# A nanobody against the helices and hairpin of an ArsR family regulator

The surface covered by this nanobody, on a bacterial ArsR family transcriptional regulator, had two adjoining parts. One was a mostly helical patch where arginines and glutamates lay among hydrophobic side chains. The other was a hairpin of two strands and a connecting loop, rich in valine and proline.

Target sequence: MSKQRPSEICNVVATIRVIAGKWKPLILWHLFSGTRRFGELRRLMPEVTEKMLVQQLRELEADELVRREVYPQVPPKVEYSLTDHGRTIRPVLNQMSRWGQAQIERTGETHEGSEESVETVGARPRRKQAAR

Starting nanobody: QWQLVESGGGLVQAGGSLRLSCTASGFTFSIFPNGWYRQTAGNEREWVAFIDPLGTTYYADSVKGRFTISRDNAKNTVYLQMNSLKPEDTAVYYCATFDDSGESYEDIKTYWGQGTPVTVSS

Co-folded model of the target and the binder:
Amino acid sequence: MSKQRPSEICNVVATIRVIAGKWKPLILWHLFSGTRRFGELRRLMPEVTEKMLVQQLRELEADELVRREVYPQVPPKVEYSLTDHGRTIRPVLNQMSRWGQAQIERTGETHEGSEESVETVGARPRRKQAAR
Amino acid sequence: QWQLVESGGGLVQAGGSLRLSCTASGFTFSIFPNGWYRQTAGNEREWVAFIDPLGTTYYADSVKGRFTISRDNAKNTVYLQMNSLKPEDTAVYYCATFDDSGESYEDIKTYWGQGTPVTVSS
Repeated sequence: MSKQRPSEICNVVATIRVIAGKWKPLILWHLFSGTRRFGELRRLMPEVTEKMLVQQLRELEADELVRREVYPQVPPKVEYSLTDHGRTIRPVLNQMSRWGQAQIERTGETHEGSEESVETVGARPRRKQAAR
Repeated sequence: QWQLVESGGGLVQAGGSLRLSCTASGFTFSIFPNGWYRQTAGNEREWVAFIDPLGTTYYADSVKGRFTISRDNAKNTVYLQMNSLKPEDTAVYYCATFDDSGESYEDIKTYWGQGTPVTVSS
């Protein structure tokens, strides 16, 4: 205890600071399969507002996880992809997915049990269990 | 239906300035890439400036430092401020937007305005 450490940073907190947010893990997940255009990301994540998608992409780019490339042609190609650094987060996301699956199984809740999704879909007399 | 309406073109002396405007109707401009292109007689349309949904701007080398693209999302309008104009900038200027939401590059739909002529006299 007499020797002072140079610095203490919770490694988990450092990860959270980079990927925190409802949509950042999902954006990164879609980019693992390849390069995406903004309109394509919007289509893949229709529940995300345009303002939120813009904000999340700016933050991922600022953290150097996502790269944007522009090819000024007709039509122009504006593409988002993972940087080399961004690709290194895949094992983290894979483990989050595995843990999440086990958590869903433990609680007995289906992934699609969102009550907002059910009420948005149609005239449901009251909140229903995920059964359709 | 989607429409793009340009304005602000005209005749100006070399060294002068013009501001072009492009207002979209029927859709939200800011969710698509948008830009300005220009065309002289007998040539293909040439890229001038581009703004993406994140608000990042890009310029052709021939106009860099003289032209500025901007977007006012509340007015659904894209602008091109053209300064230090040269006779070589004489062209018909077109506003364009590109619906890039499809699965592939080949599915991108391009929407053009009708063009606004700019003449820079020497």

Residues are numbered sequentially along each chain, without an antibody numbering scheme. All structures were predicted, and every shift in binding was a computer's estimate from those structures rather than a measurement.

At the start, the binder's CDR1 lay against target Arg42 and Glu50, while CDR2 reached from target Phe38 and Arg58 across to the strands. CDR3 covered both the region around target Arg37 and the hairpin loop, which the binder's framework also touched. Each design was made from, and compared with, the best one so far, called the reference.

## CDR3 near Arg37 and CDR2 at Phe38

The first design carried Glu103Pro in CDR3, and computed binding stayed about level. Glutamate had only grazed target Arg37, Glu40 and Arg43, and proline did the same. Binder Asp100 lost its hydrogen bond to the backbone of target Gly39, with no evident net cost. The starting design remained the reference.

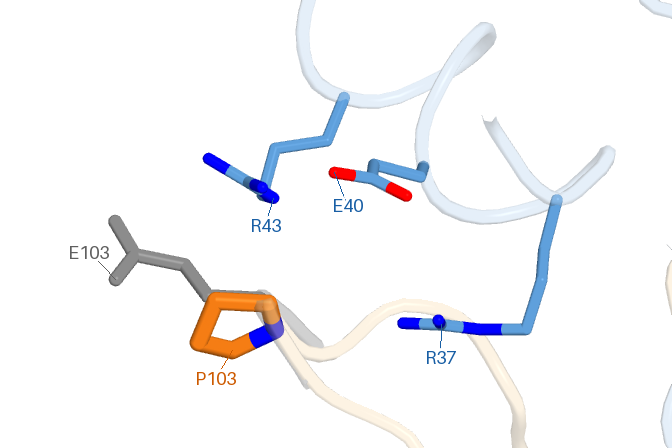
Glu103Pro beside target Arg37, Glu40 and Arg43, with the old side chain in gray, the new one in orange and target residues in blue. In every panel, a dashed line is a polar contact in that particular model; the discussion ignores those that don't recur across predictions.

Pro53Gln in CDR2 and Thr110Ser in CDR3, made together, came out ahead in the prediction. Position 53 rested on target Phe38 before and after, and position 110 stayed at the fringe of target Pro75. Binder Tyr37 lost a hydrogen bond to the backbone of target Gln73. These contacts did not explain the gain or assign it to either change. Both were carried forward.

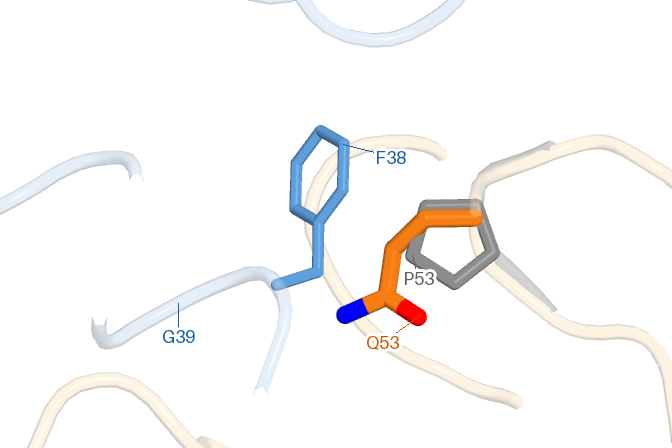
Pro53Gln with target Phe38 and Gly39.

## The hairpin face and the CDR1 edge

A design pairing Tyr58Trp in CDR2 with Phe98Ile in CDR3 was computed to be strongly unfavorable. In the reference, Tyr58 had lain against target Val70, and Phe98 against target Pro75 and Pro76. The altered binder could not be placed reliably. Added bulk at one site or the loss of a flat ring at the other may have spoiled the fit, but the two could not be separated.

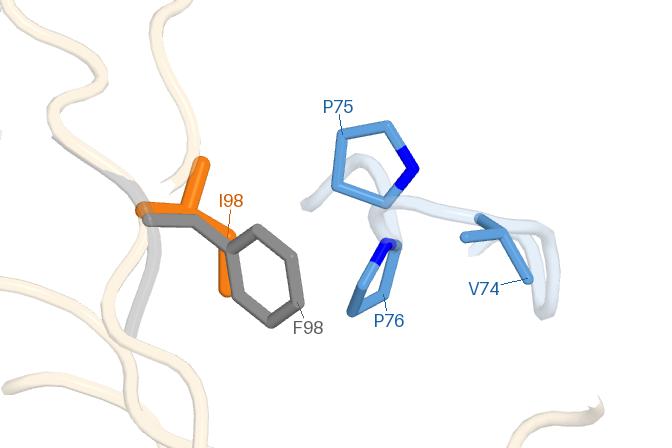
Phe98Ile with target Val74, Pro75 and Pro76.

For Ile31Val in CDR1, the predicted effect was neutral. Valine, one carbon smaller but branched in the same way, leaned on target Glu50 as isoleucine had, so the extra carbon seemed to matter little here. The reference kept Ile31.

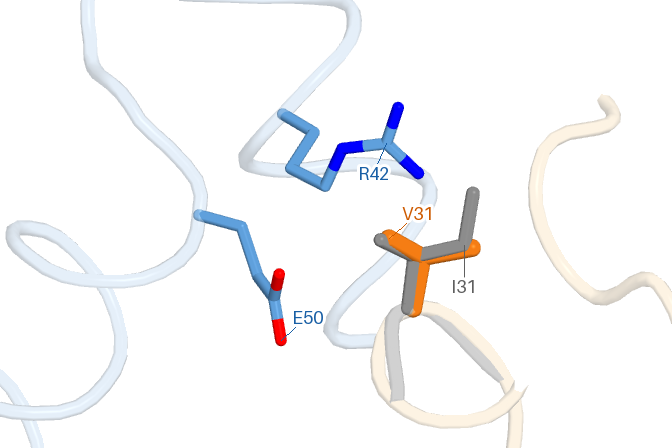
Ile31Val next to target Arg42 and Glu50.

## CDR2 between the helices and strands

Computed binding went up with Thr56Asp in CDR2. Threonine had packed against target Arg68 and hydrogen-bonded to it. Aspartate kept the packing and formed salt bridges with both Arg68 and Arg58 of the target. A negative charge within reach of two positive side chains was the likely source of the gain, and this design became the reference.

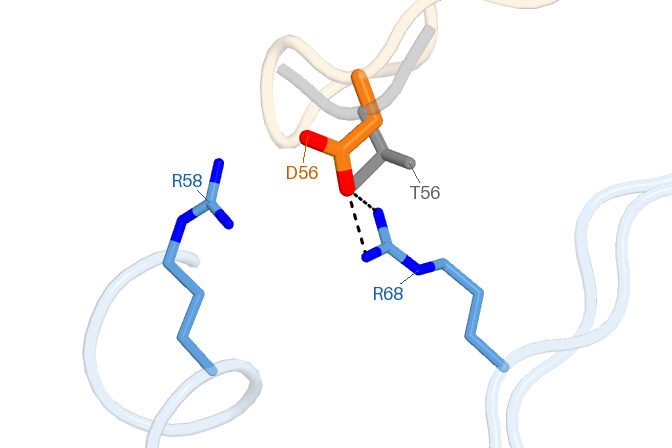
Thr56Asp with target Arg58 and Arg68.

Gln53Pro, which restored the starting residue in CDR2, came out behind in the prediction. Either side chain sat against target Phe38, so the contacts offered no reason, although proline's rigid backbone may have suited the loop less well. Because binder Ser110 was left in place, this comparison showed a predicted benefit from Gln53 itself, and glutamine stayed.

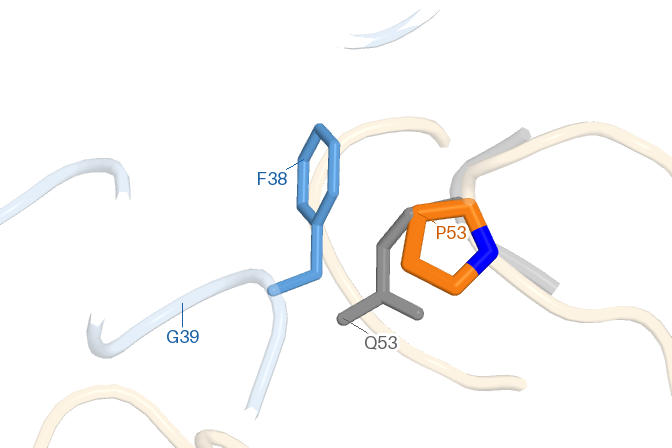
Gln53Pro beside target Phe38 and Gly39.

## The patch around Pro76 and Val78

The predicted effect of Phe50Glu in CDR2 was strongly negative. The phenyl ring had covered target Val70, Pro76 and Val78, whereas the glutamate design yielded no trustworthy arrangement of the complex. Those nonpolar side chains offered a carboxylate nothing in exchange for the water it would have to shed, which probably compounded the loss of the ring.

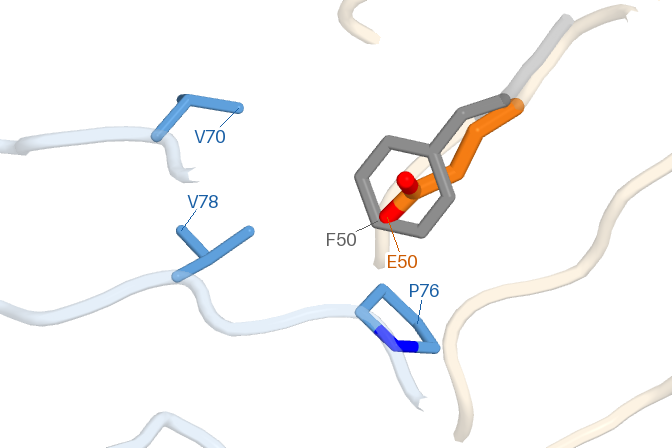
Phe50Glu with target Val70, Pro76 and Val78.

Pro33Leu in CDR1 was computed to be favorable. Proline had reached only target Pro76, while leucine touched Val78 as well. Elsewhere, binder Tyr58 gained a hydrogen bond to target Arg68. The longer hydrophobic side chain plausibly covered this nonpolar patch more fully, and Leu33 joined Gln53, Asp56 and Ser110 in the reference.

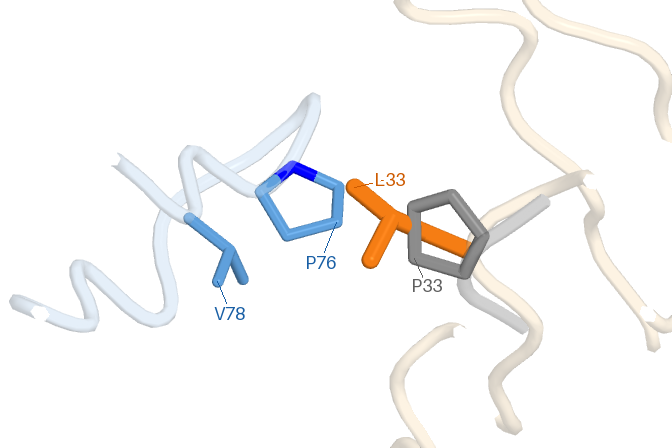
Pro33Leu with target Pro76 and Val78.

## Polar contacts at Arg37 and Arg68

Glu103Pro, tried in CDR3 of this updated reference, came out even in the prediction. Where glutamate had merely skirted target Arg37, Glu40 and Arg43, the backbone of proline accepted a hydrogen bond from Arg37. An exposed hydrogen bond competes with water, which may be why it brought no advantage. The change was not kept.

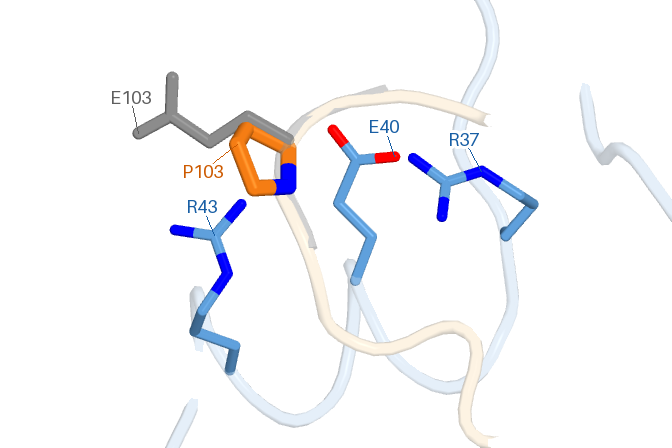
Glu103Pro near target Arg37, Glu40 and Arg43.

With Asp52Ser in CDR2, computed binding went down. Aspartate had formed a salt bridge with target Arg68, which the neutral serine scarcely reached. The bridge between binder Asp56 and target Arg58 also disappeared. This suggested that the two aspartates worked as a network against the two arginines, and Asp52 was retained.

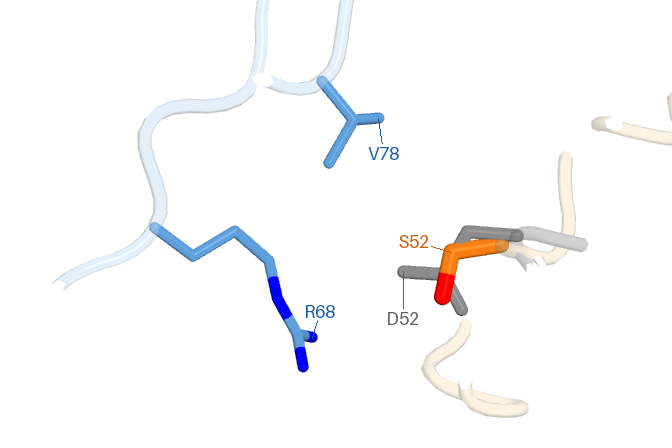
Asp52Ser with target Arg68 and Val78.

## CDR3 along Arg37 to Arg43

Gly102Pro in CDR3 left computed binding essentially unchanged. The backbone hydrogen bond to target Arg37 survived, and that arginine gained another from the backbone of binder Glu103, along with packing from binder Ile108. The loop appeared to tolerate a stiffer residue, but the added contacts did not amount to a better design, so glycine stayed.

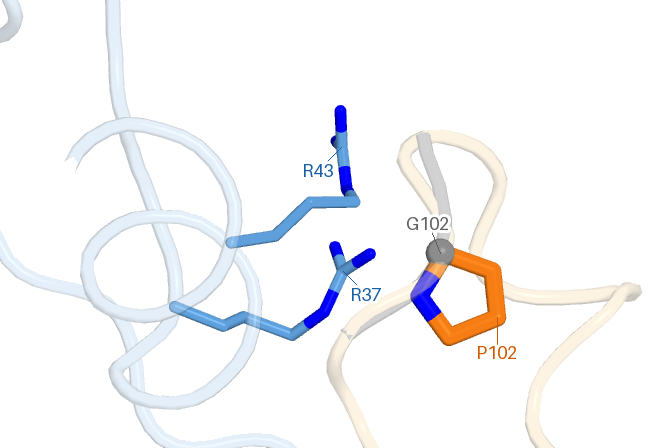
Gly102Pro beside target Arg37 and Arg43.

Ser104Thr, further along CDR3, was computed to be neutral. Both residues hydrogen-bonded to target Arg37 through the main chain, an interaction that an extra methyl group presumably neither helped nor hindered. The reference kept serine.

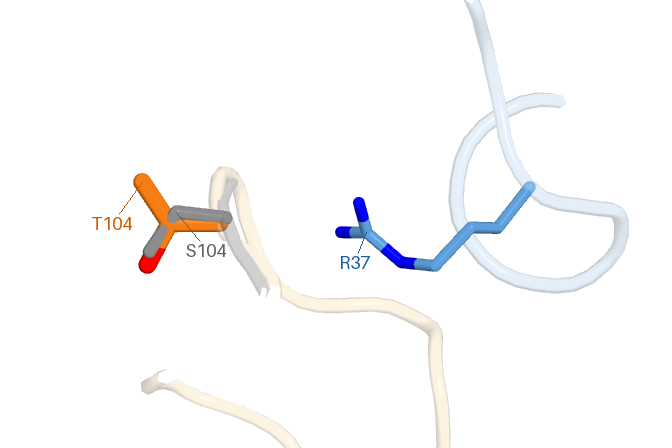
Ser104Thr with target Arg37.

Ser101Arg in the same loop had a negative predicted effect. Arginine preserved serine's packing on target Gly39 and its backbone hydrogen bond to target Arg43, but binder Ile31 lost contact with target Arg42. A long, positive side chain may have been a poor match for a surface already rich in arginine, and it was dropped.

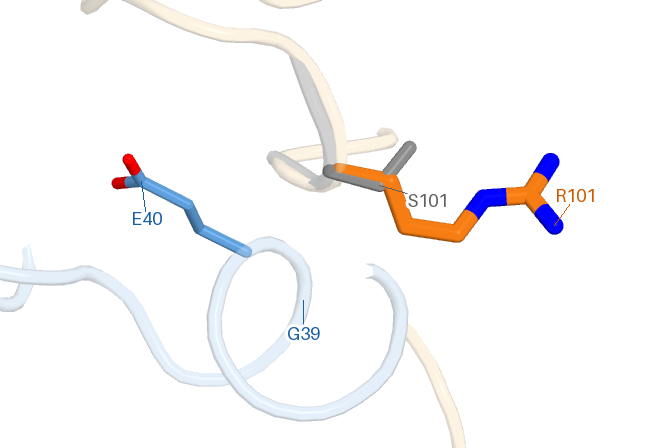
Ser101Arg next to target Gly39 and Glu40.

## The helical edge and the hairpin prolines

The design combining Ile31Leu in CDR1 with Phe98Ile in CDR3 came out behind in the prediction. Leu31 held on to target Glu50 but lost Arg42. Ile98 still met target Pro75 and Pro76, while binder Tyr105 stopped packing against target Gln73. Either change could have been responsible, and neither was adopted.

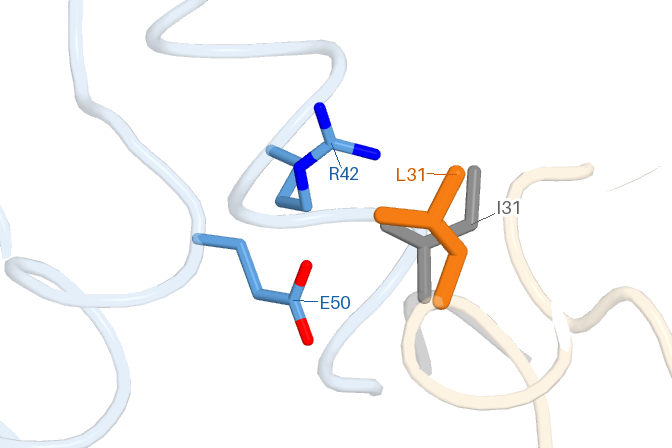
Ile31Leu with target Arg42 and Glu50.

Asp100Tyr in CDR3 sent computed binding sharply down. Aspartate had packed against target Arg37 and hydrogen-bonded through its side chain to the backbone of target Gly39, while its own backbone bonded to Arg37 and the backbone of target Glu40. No dependable placement emerged for the tyrosine design. A small carboxylate suits the exposed backbone amides at the start of a helix, and a bulky ring probably could not fill that role.

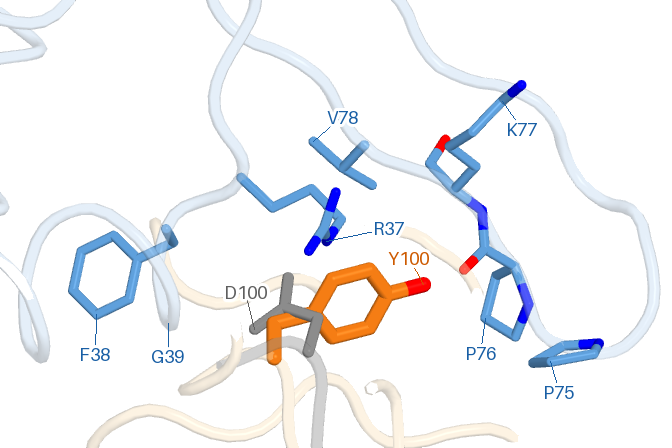
Asp100Tyr, with the variant laid onto the earlier design's pose, among target Arg37, Phe38, Gly39 and Pro75 through Val78.

Ile108Val in CDR3 made no appreciable difference to the prediction. Both side chains rested on target Pro75, so the shorter one apparently supplied enough nonpolar surface. Isoleucine remained in the reference.

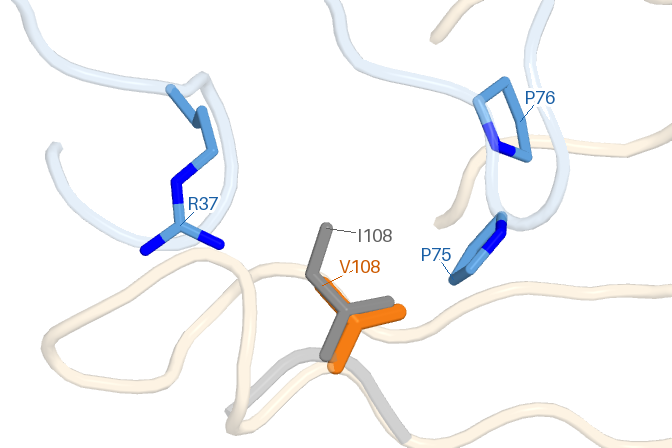
Ile108Val near target Arg37, Pro75 and Pro76.

Asp100Gln in CDR3 was computed to be highly unfavorable. Glutamine kept the backbone hydrogen bond to target Arg37 and made side-chain bonds to Arg37 and the backbone of target Pro76, but the links to Gly39 and Glu40 and the packing on Arg37 were gone. Binder Ile31, Phe50 and Gln53 lost their respective contacts with target Arg42, Val78 and Phe38. New packing by binder Glu103 on Arg43 and Ile108 on Arg37 did not compensate. The longer, neutral side chain seemed to abandon the helix end and unsettle the wider interface.

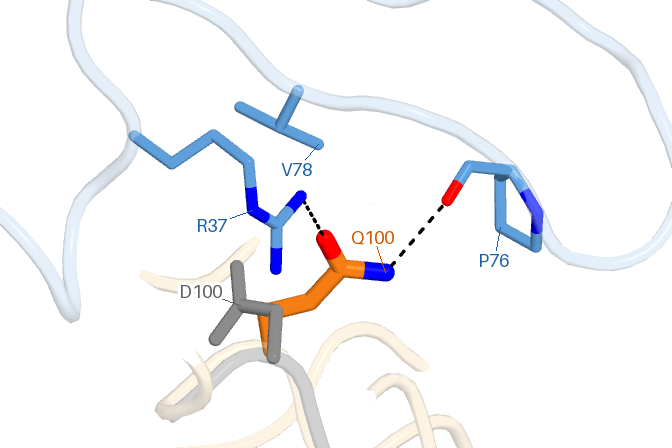
Asp100Gln, with the old binder laid onto the new pose, beside target Arg37, Pro76 and Val78.

Phe98Leu, made alone in CDR3, came out far behind in the prediction. Leucine still touched target Pro75 and Pro76, but binder Tyr105 lost its packing on target Gln73, as did binder Ile108 on Pro75. Aromatic faces stack well against proline rings, and phenylalanine may also have braced its CDR3 neighbors in a way that an aliphatic side chain could not.

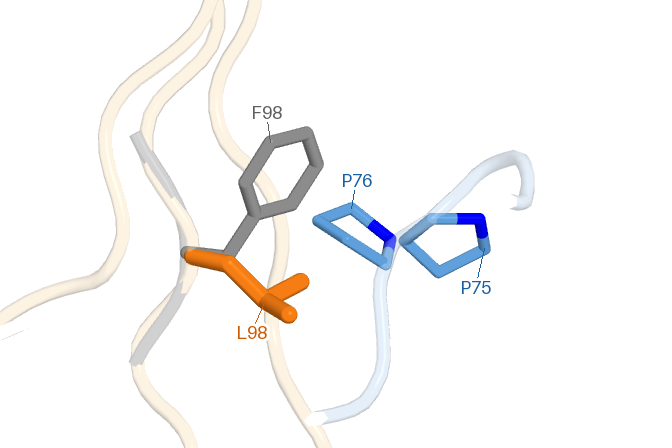
Phe98Leu with target Pro75 and Pro76.

## The whole interface

The best design carried Pro33Leu, Pro53Gln, Thr56Asp and Thr110Ser. It came out far ahead of the starting nanobody in the prediction, and its interface was modelled with confidence. Of these changes, only Thr110Ser was never examined on its own.

Final sequence: QWQLVESGGGLVQAGGSLRLSCTASGFTFSIFLNGWYRQTAGNEREWVAFIDQLGDTYYADSVKGRFTISRDNAKNTVYLQMNSLKPEDTAVYYCATFDDSGESYEDIKSYWGQGTPVTVSS

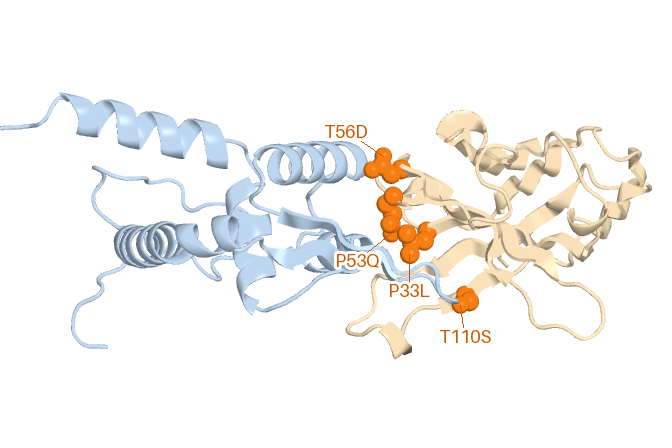
The whole final complex, with the target in pale blue, the binder in pale orange and the side chains that differ from the start as orange spheres.

Opposite target Arg58 and Arg68, the predictions favored negative charge, with aspartate at binder positions 52 and 56. Beside target Phe38, they preferred glutamine to proline at 53. Over the hairpin's valines and prolines, they favored hydrophobic cover from leucine at 33 and phenylalanine at 50 and 98. At the helix end around target Gly39, they strongly favored aspartate at 100 over both larger, neutral replacements. Binder Leu54 and Tyr105 also made broad contacts, but neither was varied.

Small trims at binder positions 31 and 108, proline at 102 or 103, and threonine at 104 were tolerated without predicted gain. The predictions argued against putting a negative charge at 50, removing the one at 52, or adding arginine at 101. They also argued against replacing Asp100 or giving up the aromatic ring at 98, even where the substitute still appeared to touch the target.